The target is a 2OG-Fe(II) oxygenase from Bacteroidota.

Target sequence: MKCSEFINITPGQRFKIHRDGSYIRNEHEKKFYTFMVYLNDDFEGGETEFENLFTVAPKKGSAMVFYHPLRHEGKILISGKKYVLRTDVIYYNK

Starting sequence of the 84-residue minibinder: QPPKFTVIVYDLLIGEKDKDYKNPKITSKEIKGNKAKVTVSAGKNEAELEREVKDGKVKIKDLKIKPDGKGPEASTKDLEIDLN

The two are predicted to dock like this:
């Protein structure tokens, strides 16, 4: 739970299409889901696009929960600064 | 096979699921002042978010994911998000 990341994006940066990494720490702890929050929205670009599904427009306070193997990308930031909180959601067996 | 769902988007400040994204549907919601509990389904999978908002800070009280009818596996609690 406490593996949160604060991510700062500046213009010209992007995240190429990818899948988040799943991690099996032990029999009882598995990281299969991402929880991600837009901390601001006063920027241009920077959408989160899920391949062949849809694009999530940035909105301050919007949070996403998604399955790690889903392919997605962070679109290029055109202007402003983009702040995101990202953390893994731990799946407990039992 | 691992539990799967596409994407569930919540508006933490309003305490509701965000706009219509394909497949997810709100199956229950309870909003009471600064507290909210929203359950969203995608096929057989459910995700439940319970949060509280005070002075622009969001506390995630509970986030549960119920893949294919299995019981909740609470994995994010007491996360505080400062939107100020």
């Amino acid at each position: 739970m406490k593996c949160s990341e604060f991510i700062n994006i500046t213009p010209g940066q992007r995240f190429k299409i990818h899948r988040d990494g799943s991690y099996i720490r032990n029999e009882h702890e598995k990281k299969f889901y991402t929880f991600m929050v837009y901390l601001n929205d006063d920027f241009e670009g920077g959408e989160t696009e899920f391949e062949n599904l849809f694009t999530v427009a940035p909105k301050k306070g919007s949070a996403m929960v998604f399955y790690h193997p889903l392919r997605h990308e962070g679109k290029i930031l055109i202007s402003g600064k983009k702040y995101v909180l990202r953390t893994d959601v731990i799946y407990y067996n039992k | 096979q691992p539990p799967k769902f596409t994407v569930i988007v919540y508006d933490l400040l309003i305490g509701e699921k965000d706009k219509d994204y394909k497949n997810p549907k709100i199956t229950s919601k309870e909003i009471k002042g600064n507290k909210a509990k929203v359950t969203v389904s995608a096929g057989k999978n459910e995700a439940e978010l319970e949060r509280e908002v005070k002075d622009g800070k969001v506390k995630i009280k509970d986030l549960k994911i119920k893949p294919d009818g299995k019981g909740p596996e609470a994995s994010t609690k007491d996360l505080e998000i400062d939107l100020n």

All structures and binding outcomes here are computed predictions, with no measurements behind them.

## P3F

The P3F variant, set against the starting design, is predicted to be a weaker binder of the target. The binder's Pro3 lies in a loop and rests against target Tyr91. With phenylalanine there, the complex cannot be modelled reliably. Proline is compact and restricts the backbone, so its replacement may cost the loop a useful shape. The starting design remains the parent sequence.

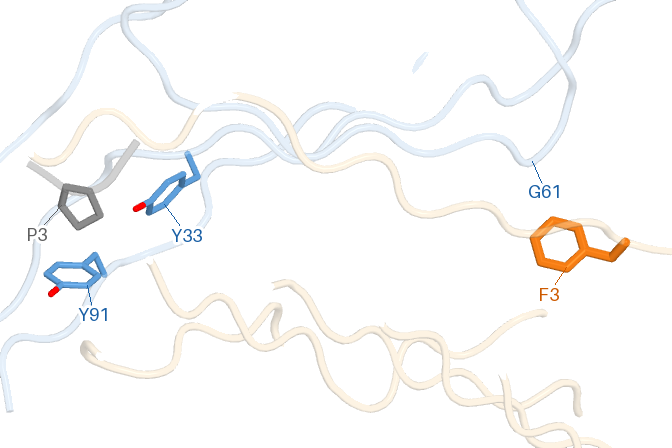
P3F laid onto the earlier design's pose, with the old side chain in gray, the new one in orange, and target Tyr33, Gly61 and Tyr91 in blue. Here and below, any dashes link polar atoms that lie close in one sampled model; the text follows the consensus of the predictions, so the two can differ.

## L12K

Against the parent sequence, L12K likely loses on predicted binding. Leu12, in a binder loop, nestles among target Val37, Gly61 and Ala63, and its backbone hydrogen-bonds to that of Gly61. The lysine variant has no dependable placement on the target. A plausible cause is the cost of bringing a charged group out of water into this largely nonpolar patch.

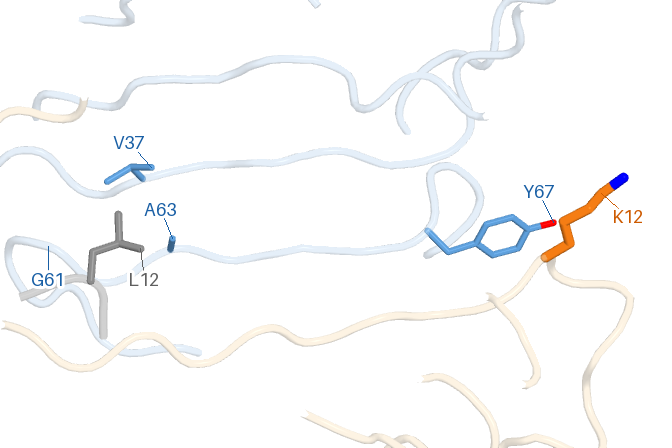
L12K laid onto the earlier design's pose, with target Val37, Gly61, Ala63 and Tyr67.

## P2W

Once P2W is made, the modelled interaction with the target is preserved at about the parent's level. The binder's loop residue Pro2 touches target Tyr67, and tryptophan keeps that contact while reaching target Phe32. The backbone of binder Pro3 also gains a hydrogen bond to target Tyr67, and binder Asp18 forms a salt bridge with target Lys59. These additions bring no clear advantage, and Pro2 stays.

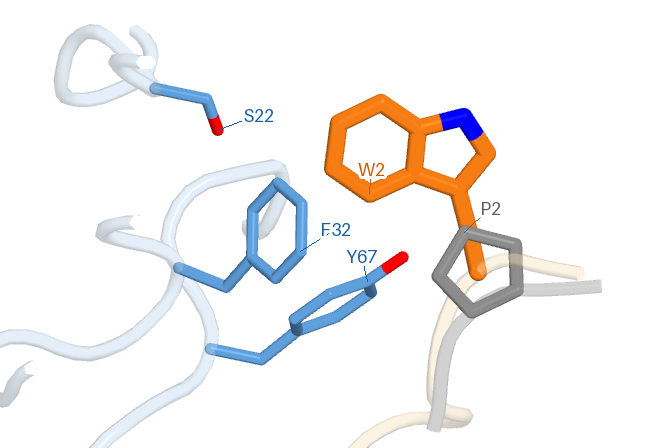
P2W with target Ser22, Phe32 and Tyr67.

## T6F

Predicted binding with T6F improves. Thr6, in the same binder loop, lies against target Leu53, whereas phenylalanine meets target Tyr33. Binder Pro67 also comes into contact with that tyrosine. The gain may come from replacing a small polar side chain with a broad hydrophobic ring beside an aromatic part of the target. T6F is carried into the parent sequence.

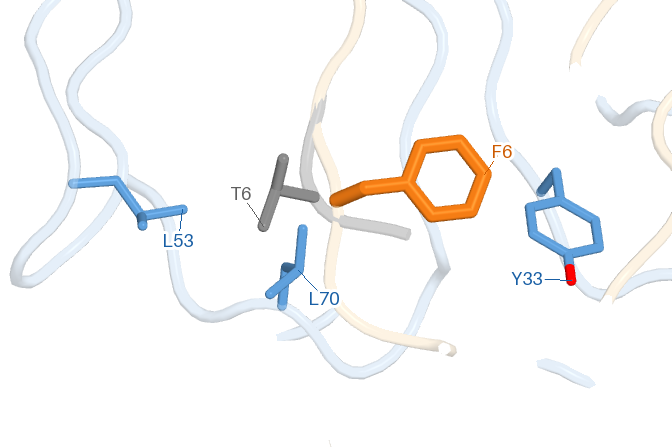
T6F with target Tyr33, Leu53 and Leu70.

## I65T

The I65T variant, compared with this new parent, is expected to be a far weaker binder. From strand 6 of the binder, Ile65 fits against target Tyr33, Val65 and Val89. With threonine, no convincing bound arrangement emerges. Both residues are β-branched and suit a strand, so the loss more probably reflects a shorter side chain and a hydroxyl group placed among hydrophobic partners.

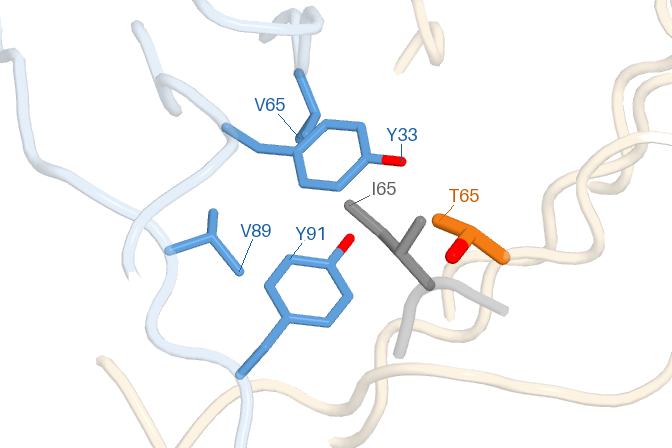
I65T with target Tyr33, Val65, Val89 and Tyr91.

## L79K

Against the parent sequence, L79K likely loses heavily on predicted binding. Leu79, on binder strand 7, covers target Phe35 and Leu85. The lysine variant cannot be positioned with confidence, so its contacts are unknown. Neither of those target side chains can balance a positive charge, which suggests that the site needs to be met by hydrocarbon.

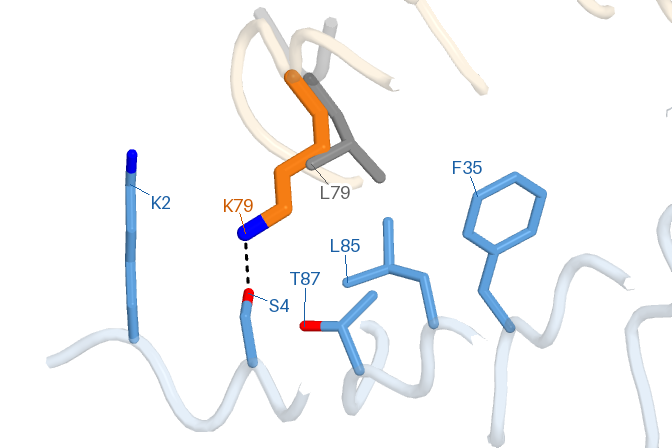
L79K with target Lys2, Ser4, Phe35, Leu85 and Thr87.

## P72I

Once P72I is made, the computed interaction is severely undermined. Pro72 sits in a binder loop against target Tyr91, and with isoleucine the binding geometry becomes uncertain. Hydrophobicity alone seems insufficient here. Proline rings often stack well on aromatic side chains, and this one may also hold the loop in shape ahead of strand 7.

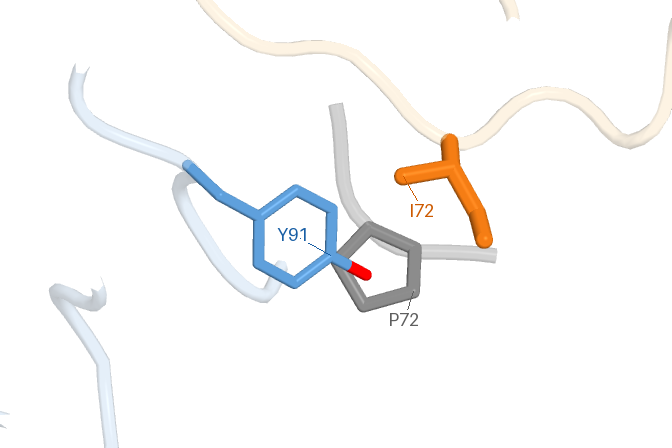
P72I with target Tyr91.

## L13Q

Predicted binding with L13Q worsens sharply. The binder's loop residue Leu13 only grazes target Lys60 and Gly61, yet the glutamine variant yields no trustworthy model of the complex. Such slight contacts do not explain so large a loss. The parent keeps leucine.

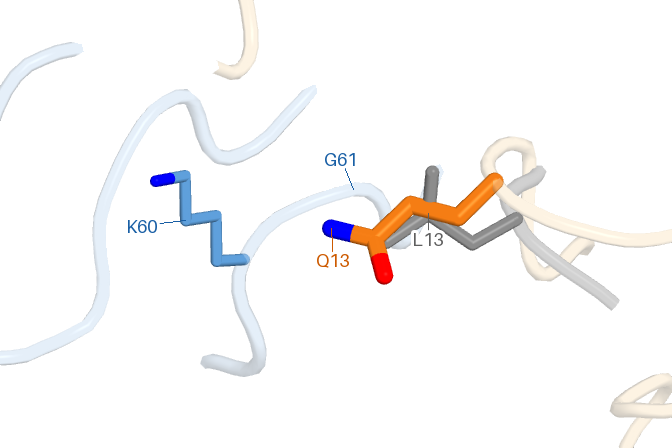
L13Q with target Lys60 and Gly61.

## T76L

The T76L variant, set against the parent sequence, is predicted to be a stronger binder. Thr76, on binder strand 7, scarcely reaches target Asp88 and Val89, while leucine settles against target Phe35, Thr87 and Val89. Elsewhere, binder Lys22 meets target Leu53, and binder Pro67 leaves target Tyr33. The longer nonpolar side chain probably fills space that threonine leaves open. T76L joins T6F in the parent sequence.

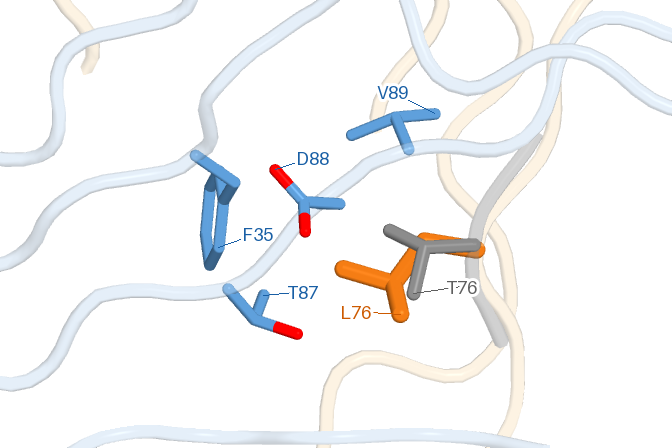
T76L with target Phe35, Thr87, Asp88 and Val89.

## G15F

Against the updated parent, G15F likely loses on modelled binding. Position 15 lies on binder strand 2, and neither glycine nor phenylalanine makes lasting contact with the target. The interface therefore offers no direct explanation. The binder's own fold may depend on the small size or backbone freedom of glycine.

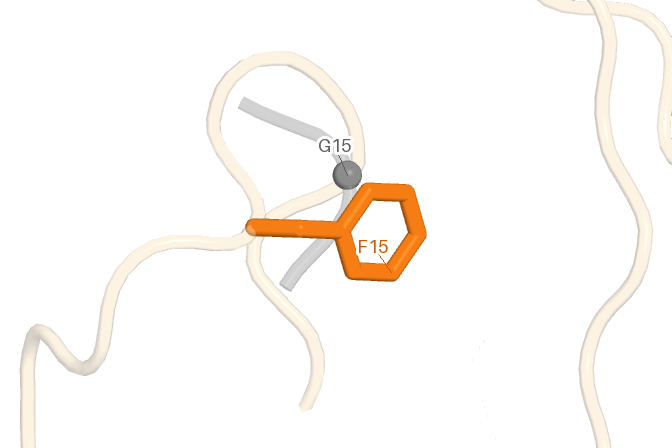
G15F, with no target residue close enough to be drawn.

## P3A

Once P3A is made, the predicted interaction is weakened. In the current parent, binder Pro3 only brushes target Tyr33 and Tyr67, and alanine does the same.

The changes appear elsewhere. Binder Asp18 gains a salt bridge with target Lys59, binder Tyr21 hydrogen-bonds to the backbone of target Ala57, and binder Glu73 takes over from Pro72 against target Tyr91. Meanwhile, binder Tyr10 and Leu12 lose their packing against target Val65 and Gly61, respectively. Since both a large and a small replacement fare worse at position 3, the backbone constraint of proline may be what counts.

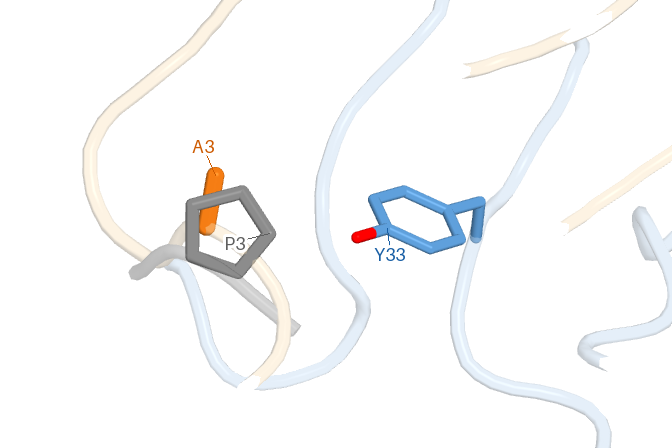
P3A with target Tyr33.

## R51Y

Computed binding with R51Y worsens greatly. Neither arginine nor tyrosine at this site on binder strand 5 stays in touch with the target. Even so, binder Tyr21, Lys22 and Leu63 part from target Val56, Leu53 and Val65, respectively, while binder Pro67 meets target Tyr33 and binder Leu76 meets target Lys2. The scattered changes suggest an indirect effect, perhaps through the shape of the binder's sheet.

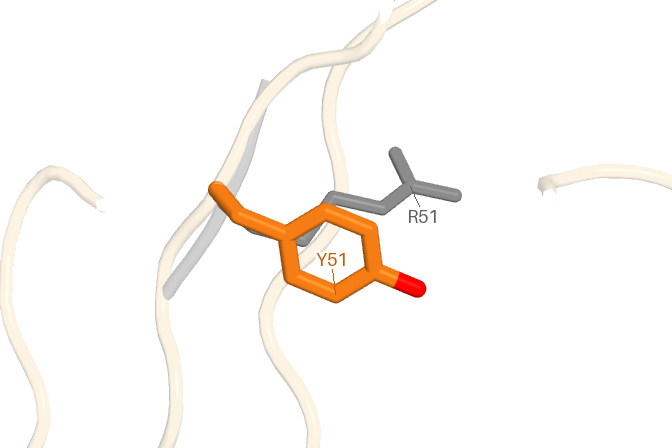
R51Y, with no target residue near enough to appear.

## I14K

The I14K variant, set against the parent sequence, is modelled as a stronger binder. Ile14 occupies a binder loop and has no persistent target contact. Lysine puts a positive charge near target Lys59, a normally unfavorable pairing that does not explain the gain.

Other contacts are more suggestive. Binder Ile8 now packs against target Val65, binder Val9 meets target Phe54, and binder Tyr21 hydrogen-bonds to the backbone of target Ala57. In exchange, binder Phe6 leaves target Tyr33 and binder Lys22 leaves target Leu53. A water-compatible residue in the loop may let neighboring strand 1 seat better. I14K is carried forward with T6F and T76L.

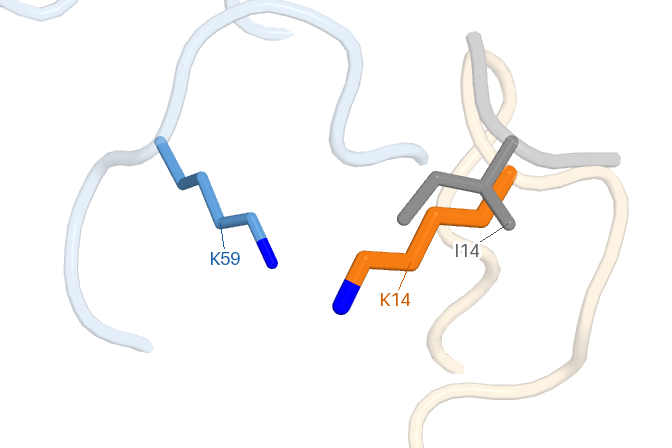
I14K with target Lys59.

## Y10W

Against this parent, Y10W likely loses on predicted binding. Tyr10, on binder strand 1, forms a backbone hydrogen bond with target Ala63 and leans on target Val65. Tryptophan retains both interactions, so the contacts leave the loss unexplained. Its larger ring system may simply fit less comfortably.

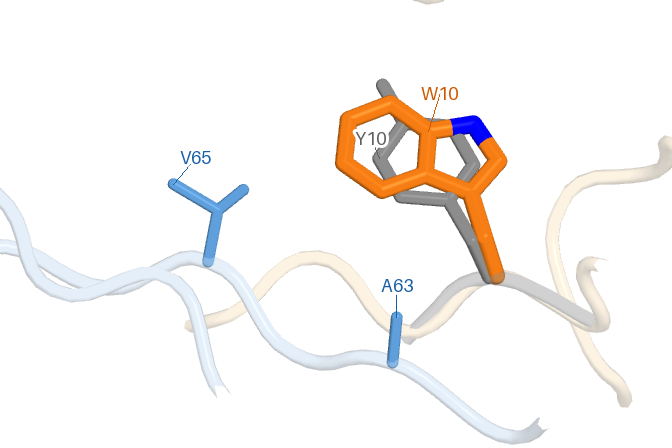
Y10W with target Ala63 and Val65.

## Y10M

Once Y10M is made, the modelled interaction is strongly undermined. Methionine keeps the backbone hydrogen bond to target Ala63 but gives up the packing against target Val65. Binder Ile8, Val9 and Leu83 also lose their packing against target Val65, Phe54 and Lys60, respectively, although binder Phe6 returns to target Tyr33. Taken with the milder loss for tryptophan, this suggests that an aromatic ring supports the seating of strand 1, with tyrosine the best fit tried.

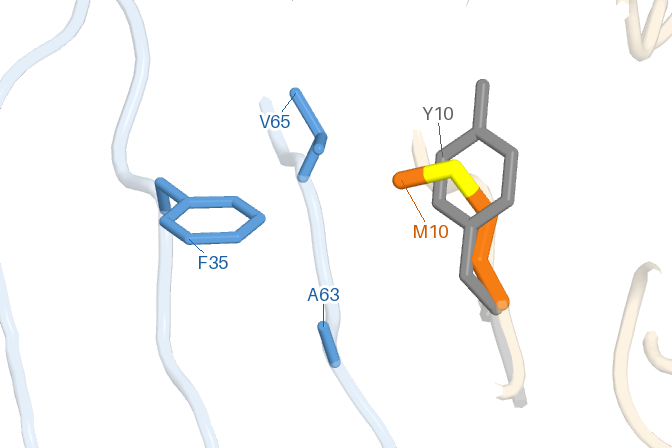
Y10M with target Phe35, Ala63 and Val65.

## L76Y

Predicted binding with L76Y worsens by a wide margin. On binder strand 7, Leu76 engages target Phe35, Thr87 and Val89, of which tyrosine retains only Val89. Binder Ile8, Val9 and Ile81 separate from target Val65, Phe54 and Phe35, respectively, while binder Phe6 regains target Tyr33. The site appears to select for size and shape: threonine falls short, leucine fits, and tyrosine is probably too bulky.

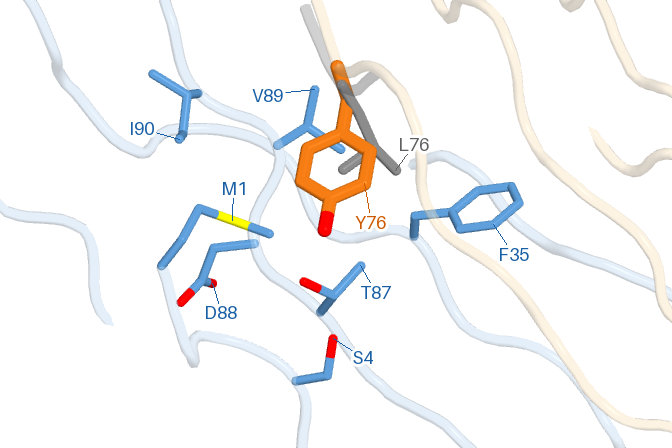
L76Y with nearby target residues, including Phe35, Thr87, Asp88 and Val89.

## L13N

The L13N variant, set against the parent sequence, is predicted to be a roughly equivalent binder. Where the binder's Leu13 merely skims target Lys60 and Gly61, asparagine hydrogen-bonds to the backbone of Lys60. This loop position can therefore accept a polar residue. The contrast with glutamine may reflect side-chain length, although the two substitutions are made in different parents. L13N is not carried forward.

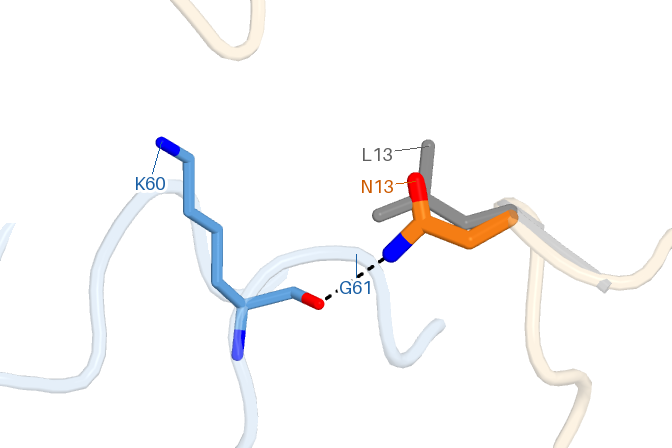
L13N with target Lys60 and Gly61.

## F6Y

Against the parent sequence, F6Y likely loses on computed binding. In this parent, the binder's Phe6 makes only glancing contact with target Val65, Phe66, Tyr67 and Leu70. Tyrosine lightly touches just Val65 and Phe66, while binder Phe5 gains contact with target Tyr33. These shifts give no clear cause, but threonine and tyrosine both trail phenylalanine, hinting that a hydroxyl group is unwelcome at this loop position.

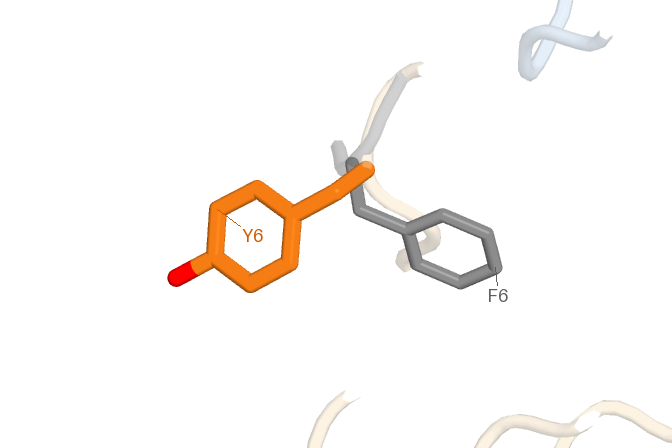
F6Y, with no target residue close enough to be shown.

## The resulting design and its interface

The best design overall carries T6F, I14K and T76L. It is predicted to bind far better than the starting design, and its interface is modelled with confidence.

Final sequence: QPPKFFVIVYDLLKGEKDKDYKNPKITSKEIKGNKAKVTVSAGKNEAELEREVKDGKVKIKDLKIKPDGKGPEASLKDLEIDLN

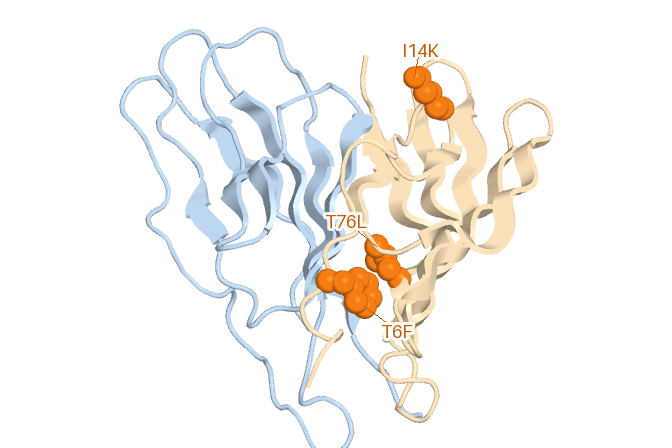
The whole final complex, with the target in pale blue, the binder in pale orange, and the side chains that differ from the start as orange spheres.

The predictions favor a binder that pairs with the target's backbone and covers the hydrophobic faces of its strands. Binder Ile8, Tyr10, Leu12 and Ser75 form backbone hydrogen bonds with target Val65, Ala63, Gly61 and Ile90, respectively. Binder Ile60, Leu63, Leu76, Leu79 and Ile81 gather around target Phe35, with binder Ile65 covering target Tyr33 and Val89. Binder Val7, Val9 and Tyr21 form another cluster around target Phe54, and binder Asp11 adds a salt bridge to target Lys59.

Among the binder positions varied, the predictions favor medium-sized aliphatic side chains at 12, 65, 76 and 79, tyrosine at 10, phenylalanine at 6, and proline at 3 and 72. At the margin of the interface, they prefer lysine to isoleucine at 14 and accept leucine or asparagine at 13.

They disfavor lysine or threonine in place of the packed aliphatic residues, a bulky ring at 76, loss of the ring at 10, and glutamine at 13. They also favor keeping the binder's Gly15 and Arg51, which appear to matter despite making no sustained contact with the target.